# Edits to a minibinder designed against ribonuclease VapC

Target sequence, bacterial ribonuclease VapC: MRALLDINVIIALLDRGHVMHRAACLWMEQELQDGWATSPIIENGVVRIMSQPAYPNHHPAPQVAARLTEACNHPSHQFWPEEISLLQKGLIRWERLLAPRQITDCYLLALAVTRGGRFVSFDKRISLELVPSSGAANLAIIPPVAP

Starting minibinder, 69 residues: MLTKEEEKEFKQHRAAEDVSALVDFMERALKERGVSEKEIKKFLDKVEKLTDEKEQLEYIDEEVEKRLQ

Modelled complex:
């Protein structure tokens, strides 16, 4: 399954100083069989976060965008438009939502399901129950690497 | 007091506004300092109760300053 990479996974891959850099690289080497993907939400988040002065290894936004562009030129990459509406009937089990911060993860998980892929994240709290169409195969959690 | 590595990790997650990563960081840092599981659960429950992301981030900032300084 093609891997839709969460914002923070891509940040970890692009930043050698990221605490999860080695874990993300190892996962890509071992588990990435069918290529990877980005969507507009993900690309926006990577550039915005890595260009913030508060981010320890920040760079000007044009430089972050150029590095992400170079990564996305690889033949294993696909760009996935956000072709589904969060408001589609049955896409999200709204009655099970615990907090608004879950909404973006639910949407990205649903996008991955629609594309026959998987959403890949560090966040072990992402809920398959919020997205009726999802199953265990549609979500991969990258664990930290042992010290 | 935060180690150099803890401070770097906190700043990475905080700049990303990654509440889930910050919660994991706090749980780990508090456990390493011998904080009881009961007190850690109170922290986790408080973050969950605050549902608003900005308030969650502010609460986490306050707890880092108060407990890990």
């Amino acid at each position: 399954m093609r891997a839709l990479l969460d914002i923070n996974v891509i940040i970890a891959l692009l930043d050698r100083g990221h605490v999860m850099h080695r874990a993300a690289c190892l996962w890509m080497e071992q588990e990435l069989q069918d290529g990877w993907a980005t969507s507009p939400i993900i690309e926006n988040g990577v550039v915005r976060i890595m260009s913030q002065p508060a981010y320890p290894n920040h760079h000007p936004a044009p430089q972050v965008a150029a590095r992400l562009t170079e990564a996305c030129n690889h033949p294993s990459h696909q760009f996935w438009p956000e072709e589904i509406s969060l408001l589609q009937k049955g896409l999200i089990r709204w009655e099970r939502l615990l907090a608004p911060r879950q909404i973006t993860d639910c949407y990205l998980l649903a996008l991955a399901v629609t594309r026959g892929g998987r959403f890949v994240s560090f966040d072990k709290r992402i809920s398959l129950e919020l997205v009726p169409s999802s199953g265990a195969a549609n979500l991969a959690i990258i664990p930290p690497v042992a010290p | 007091m935060l180690t150099k590595e803890e401070e770097k990790e906190f700043k990475q997650h905080r700049a990303a506004e990654d509440v889930s990563a910050l919660v994991d960081f706090m749980e780990r840092a508090l456990k390493e300092r011998g904080v009881s599981e009961k007190e850690i659960k109170k922290f986790l429950d408080k973050v969950e109760k605050l549902t608003d992301e900005k308030e969650q981030l502010e609460y986490i900032d306050e707890e880092v300053e108060k407990r890990l300084q």

In the starting model, binder helix 1 lay against target Gly17, His18, Val19, Ile49 and Ala54 to Pro56. Binder helix 2 met the charged target residues Arg101, Asp123 and Arg125. All structures were computed, and every effect on binding reflects a prediction model's assessment of the interface rather than a measurement.

## Round 1: p.Lys11Tyr

Binder Lys11, in helix 1, packed against target Pro56. Its replacement by tyrosine caused a large predicted loss. The variant could not be placed reliably, perhaps because a rigid ring fitted this spot less well than lysine's flexible chain.

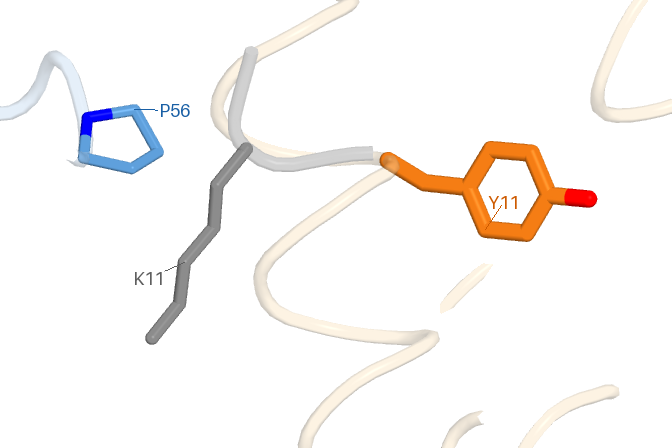
Binder p.Lys11Tyr overlaid on the earlier pose beside target Pro56, with the old side chain gray, the new one orange and target residues blue. Each close-up shows one of several predicted models, with close polar atoms joined by dashes; the discussion ignores those that don't recur across predictions.

## Round 2: p.Ser20Asp

Binder Ser20, in helix 2, hydrogen-bonded to target Asp123 and, through its own backbone, to target Arg125. With aspartate, predicted binding was essentially unchanged, and the starting design was kept. Salt bridges formed with target Arg101 and Arg125, but repulsion from target Asp123 and the loss of binder Ala15's contact with target Ala54 may have offset them.

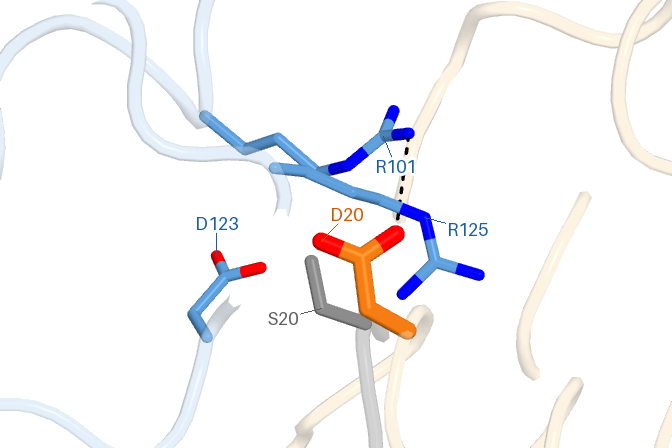
Binder p.Ser20Asp with target Arg101, Asp123 and Arg125.

## Round 3: p.Glu9Asp

Binder Glu9, in helix 1, rested against target Val19. Shortening it to aspartate brought a large predicted loss, and no dependable pose emerged. Because the charge was preserved, shorter reach or aspartate's weaker helix preference was a plausible cause.

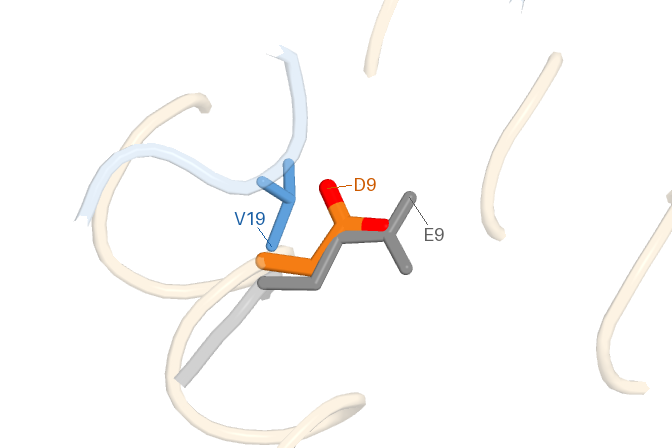
Binder p.Glu9Asp with target Val19.

## Round 4: p.Ser20His

Histidine replaced binder Ser20, the hydrogen-bond partner of target Asp123 and Arg125. A predicted loss followed. The ring bonded to and packed against both residues, but binder Ala15 lost contact with target Ala54, suggesting that the added bulk disturbed the fit.

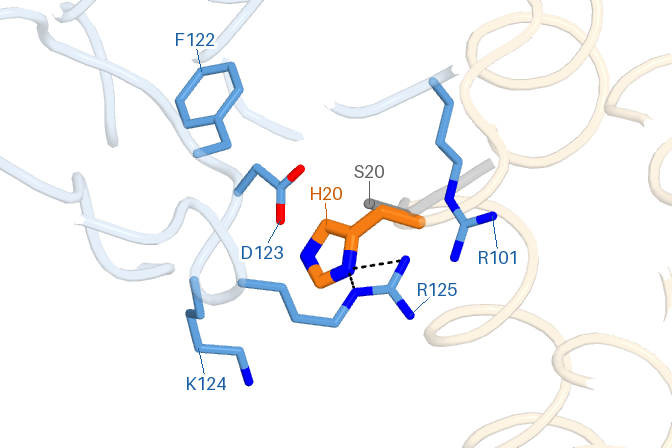
Binder p.Ser20His with target Arg101, Asp123, Lys124 and Arg125.

## Round 5: p.Glu9Leu

Binder Glu9, which touched target Val19, became leucine. The predicted loss was large, and the binder's placement became uncertain. Leucine favors helices and usually suits a valine neighbor, so the position may have needed glutamate's combination of length and charge.

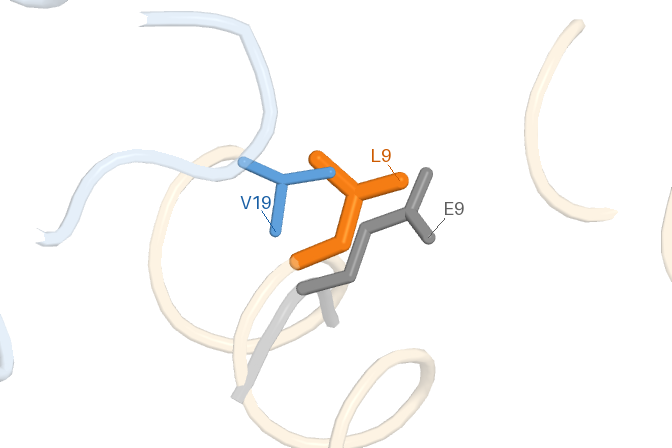
Binder p.Glu9Leu with target Val19.

## Round 6: p.Glu53Asp

Binder Glu53, in helix 4, only grazed target Arg101. Changing it to aspartate yielded a predicted gain, and this variant became the best design so far. Asp53 packed against that arginine, probably because the shorter side chain settled more closely beside it.

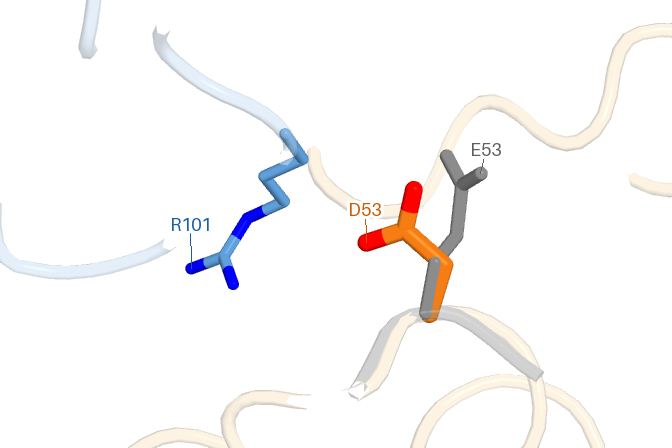
Binder p.Glu53Asp with target Arg101.

## Round 7: p.Gln12Met/p.Gln56Leu

Binder Gln12, in helix 1, contacted target His18, Tyr55 and Pro56 and hydrogen-bonded to the backbone of target Val19. Binder Gln56, in helix 4, hydrogen-bonded to target Arg101. The paired edits produced a large predicted loss, with no trustworthy pose. Neither replacement could supply those bonds, although their separate effects were unresolved.

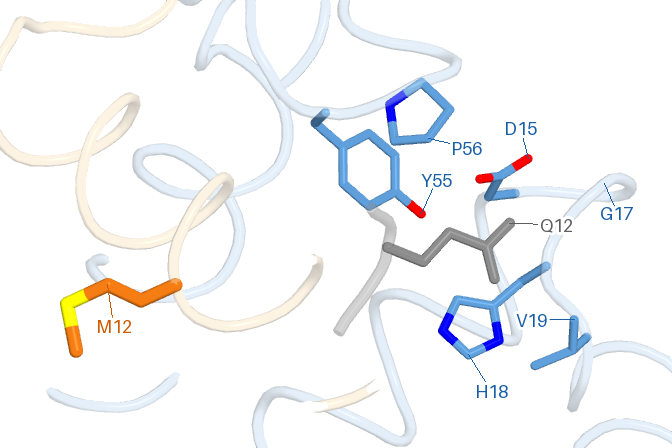
Binder p.Gln12Met overlaid on the earlier pose, with target His18, Val19, Tyr55 and Pro56.

## Round 8: p.Gln12Ile

Isoleucine alone replaced binder Gln12, which lay against target His18, Tyr55 and Pro56 and bonded to the target Val19 backbone. The result was a large predicted loss, with the pose unresolved. In this sequence background, nonpolar packing apparently did not compensate for the missing hydrogen bond.

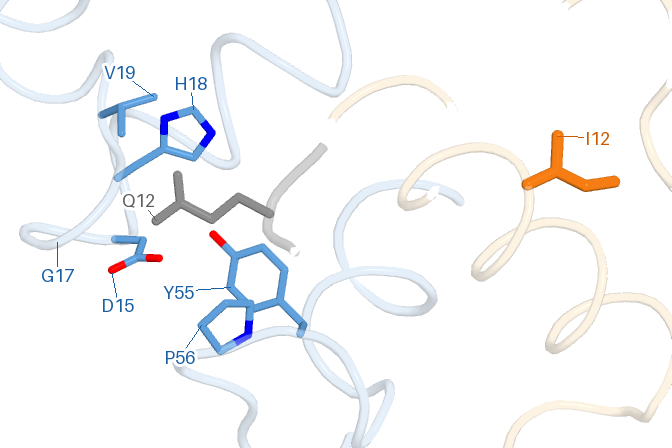
Binder p.Gln12Ile overlaid on the earlier pose, with target His18, Val19, Tyr55 and Pro56.

## Round 9: p.Glu62Lys

Binder Glu62, in helix 4, had no persistent target contact. Reversing its charge made no appreciable difference to predicted binding, and the edit was not retained. Lys62 likewise stayed clear of the target.

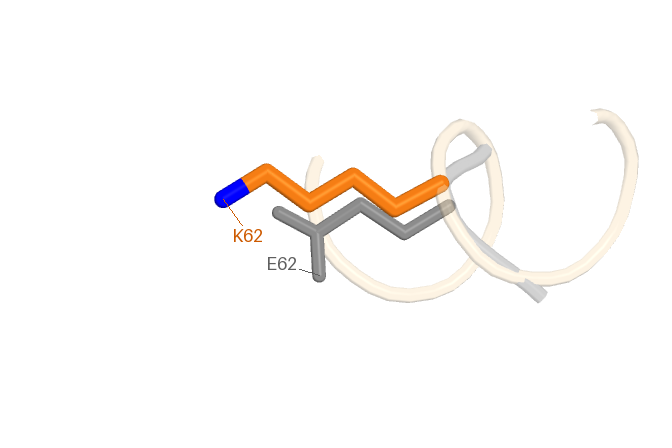
Binder p.Glu62Lys, with no target residue near enough to draw.

## Round 10: p.Ser20Glu/p.Asp24Glu/p.Val35Ser/p.Gln56Met

In the binder, Ser20 hydrogen-bonded to target Asp123 and Arg125, Asp24 formed a salt bridge with target Arg125, and Gln56 hydrogen-bonded to target Arg101. Val35, in a binder loop, had no lasting contact. Together the edits gave a predicted loss. Glu20 bridged to both arginines but approached the like-charged target Asp123. Glu24 gave up the salt bridge and merely brushed target Lys124, Met56 only packed against target Arg101, and Ser35 remained uninvolved. The forfeited polar bonds may have outweighed the new ones.

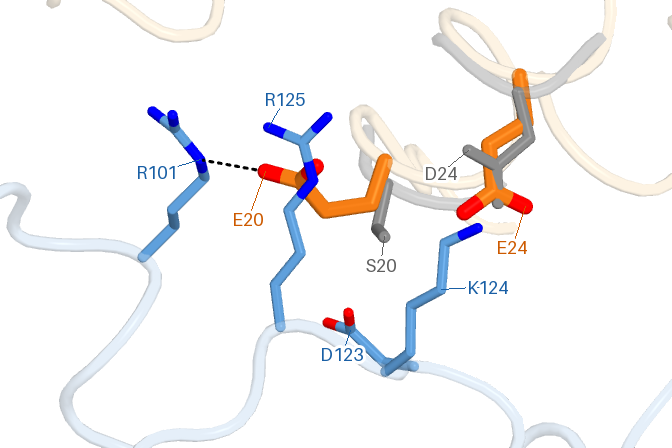
Binder p.Ser20Glu/p.Asp24Glu with target Arg101, Asp123, Lys124 and Arg125.

## Round 11: p.Lys4Glu/p.Lys11Tyr/p.Val19Ile/p.Gln56Arg

Binder Lys4 had no stable contact, while Lys11 touched target Pro56, and binder Val19 and Gln56 both engaged target Arg101. This combination suffered a large predicted loss and lacked a credible pose. Tyr11 had already been unfavorable alone, and binder Arg56 might also have repelled target Arg101.

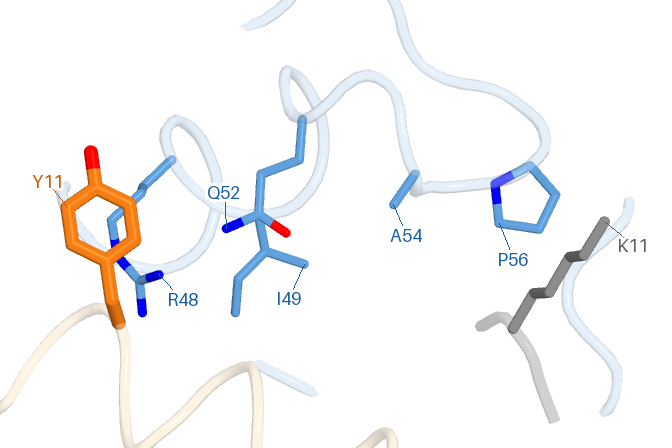
Binder p.Lys11Tyr overlaid on the earlier pose, with target Ile49, Gln52, Ala54 and Pro56.

## Round 12: p.Lys8Pro/p.Leu50Met

Binder Lys8, in helix 1, hydrogen-bonded to the target Gly17 backbone and packed against target Pro56. Binder Leu50, in a loop, made no regular contact. A large predicted loss resulted, leaving the pose uncertain. Proline was the likelier cause, since it disrupts helices and cannot donate a hydrogen bond, but it was not tested alone.

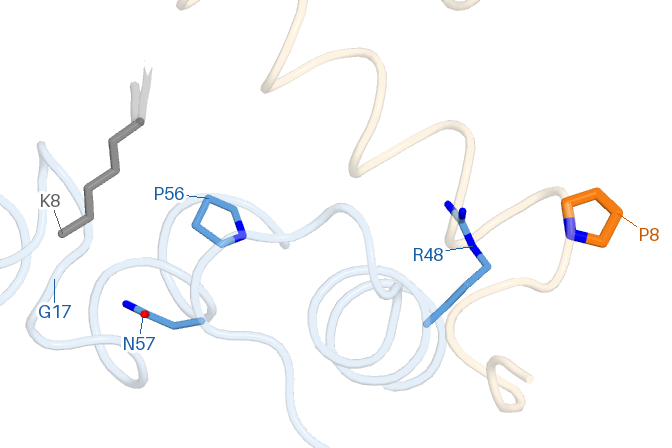
Binder p.Lys8Pro overlaid on the earlier pose, with target Gly17 and Pro56.

## Round 13: p.Gln12Ile/p.His13Tyr/p.Val19Tyr/p.Met26Val

Binder Gln12 contacted target His18, Val19, Tyr55 and Pro56, and binder His13 skimmed target Val19. In binder helix 2, Val19 packed against target Arg101, whereas Met26 had no consistent contact. The set delivered a predicted gain and joined p.Glu53Asp in the best design so far.

Ile12 kept the packing against target His18, Tyr55 and Pro56 without the hydrogen bond. Tyr13 lightly touched target His18, Val19 and Met20, Tyr19 lay against target Arg101, and Val26 stayed off the interface. Binder Val23 newly contacted target Arg125. Tyrosine can stack against arginine, which may have helped, but no edit could be credited individually. Given round 8, Ile12 seemed to depend on its companions.

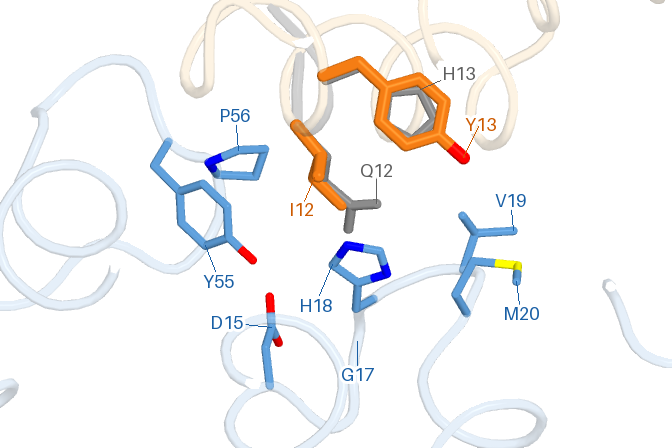
Binder p.Gln12Ile/p.His13Tyr with target His18, Val19, Met20, Tyr55 and Pro56.

## Round 14: p.Ser20Pro

Binder Ser20 hydrogen-bonded to target Asp123 and Arg125, the latter partly through its own backbone. Proline incurred a large predicted loss. It still packed against both residues but made no hydrogen bonds, and binder Asp24 lost a salt bridge with target Lys124. The absence of both a hydroxyl and a backbone NH probably explained the result.

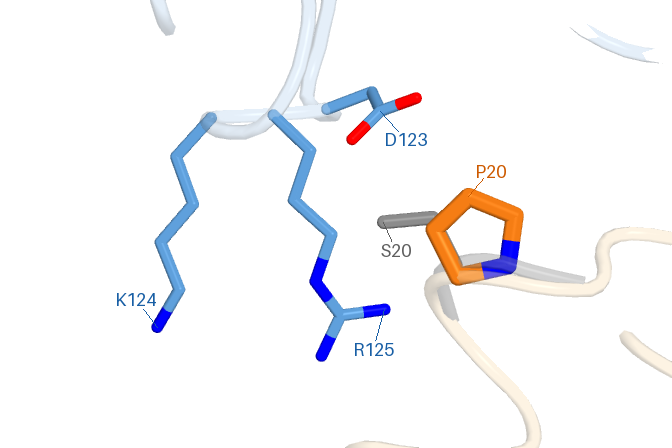
Binder p.Ser20Pro with target Asp123, Lys124 and Arg125.

## Round 15: p.Phe10Tyr/p.Leu68Phe

Neither binder Phe10, in helix 1, nor Leu68, in helix 4, maintained contact with the target. Editing both led to a predicted gain, and the pair was carried forward. The new residues also stayed off the interface, yet target Arg101 acquired hydrogen bonds to the backbones of binder Glu17 and Asp53 and a salt bridge with Asp53. A subtle repositioning of the binder's helices may have been responsible.

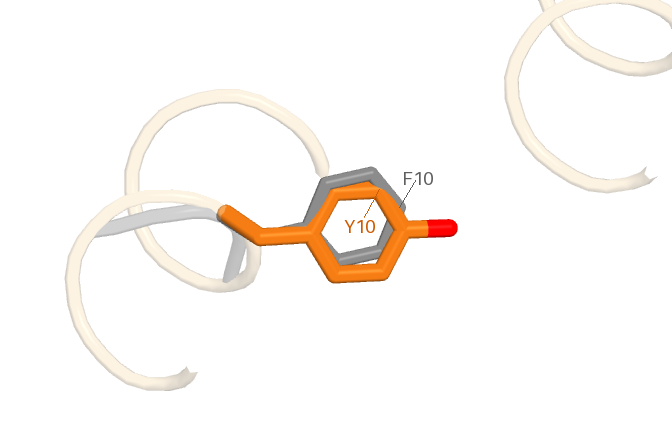
Binder p.Phe10Tyr, with no target residue in drawing range.

## Round 16: p.Met1Gly/p.Leu30Met

Binder Met1, at the N-terminus, and Leu30, in helix 2, both lacked sustained target contacts. Their replacement registered as a predicted loss. Neither new residue engaged the target, but the backbone bonds from binder Glu17 and Asp53 to target Arg101 disappeared, suggesting an indirect effect on the fold.

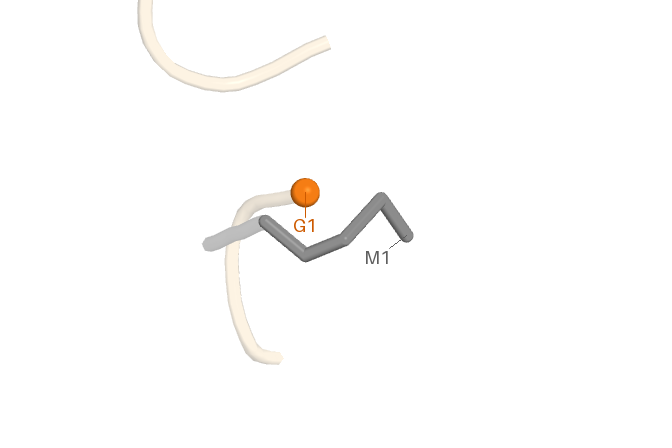
Binder p.Met1Gly, with no target residue close enough to show.

## Round 17: p.Glu37Lys/p.Glu62Lys

Binder Glu37, in helix 3, and Glu62, in helix 4, had no fixed target partners. Converting both to lysine caused a predicted loss. The lysines stayed off the interface, but target Arg101 lost its bonds to the binder Glu17 and Asp53 backbones and its salt bridge with Asp53. Added positive charge may have disfavored this arginine-bearing site, although p.Glu62Lys alone had been neutral in an earlier background.

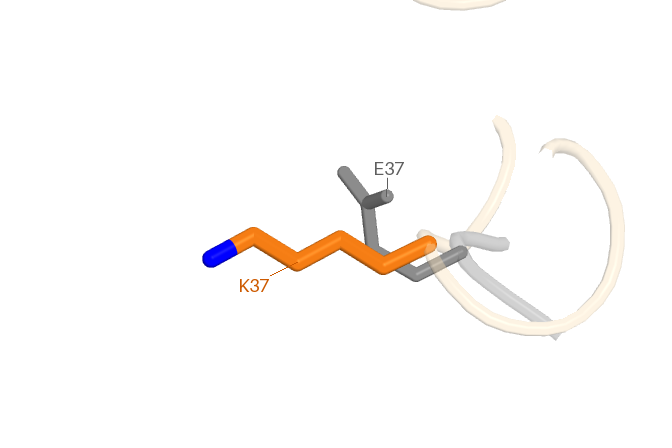
Binder p.Glu37Lys, with no target residue near enough to appear.

## Final design

The best design overall came from round 15 and carried p.Phe10Tyr/p.Gln12Ile/p.His13Tyr/p.Val19Tyr/p.Met26Val/p.Glu53Asp/p.Leu68Phe. It showed a large predicted gain over the start, with a confidently modelled interface.

Final sequence: MLTKEEEKEYKIYRAAEDYSALVDFVERALKERGVSEKEIKKFLDKVEKLTDDKEQLEYIDEEVEKRFQ

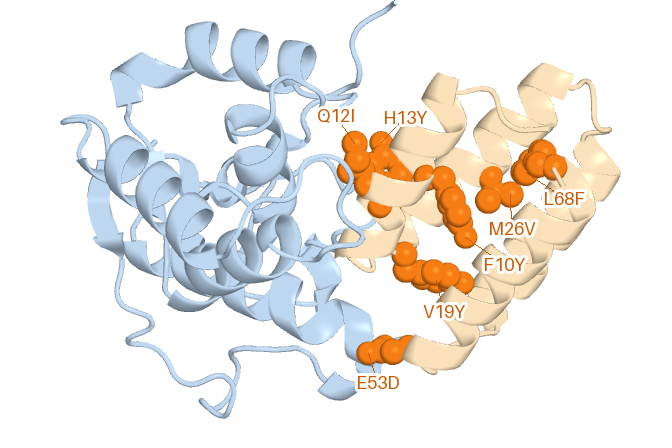
The final complex, with the target pale blue, the binder pale orange and side chains that differ from the start as orange spheres.

## What the target wants from a binder

Along binder helix 1, the predictions favored long, flexible side chains: Lys8 at target Gly17 and Pro56, Glu9 at target Val19, and Lys11 at target Pro56. Small Ala15 and Ala16 fitted against target Ala54, Tyr55 and Ile49. Binder position 12 packed against target His18, Tyr55 and Pro56, with isoleucine succeeding only alongside other edits.

Around target Arg101, the favored arrangement combined a short acid at binder position 53, hydrogen-bonding Gln56, aromatic Tyr19 and the Glu17 backbone. Target Asp123, Lys124 and Arg125 were best served by small, polar Ser20 and acidic Asp24, although aspartate was tolerated at binder position 20.

The predictions argued against bulk or proline at binder position 20, aspartate or leucine at 9, and tyrosine at 11. Combinations that replaced binder Lys8 or Gln56 also fared poorly. Residues away from the interface deserved care too, since editing them coincided with both gains and losses of bonds to target Arg101.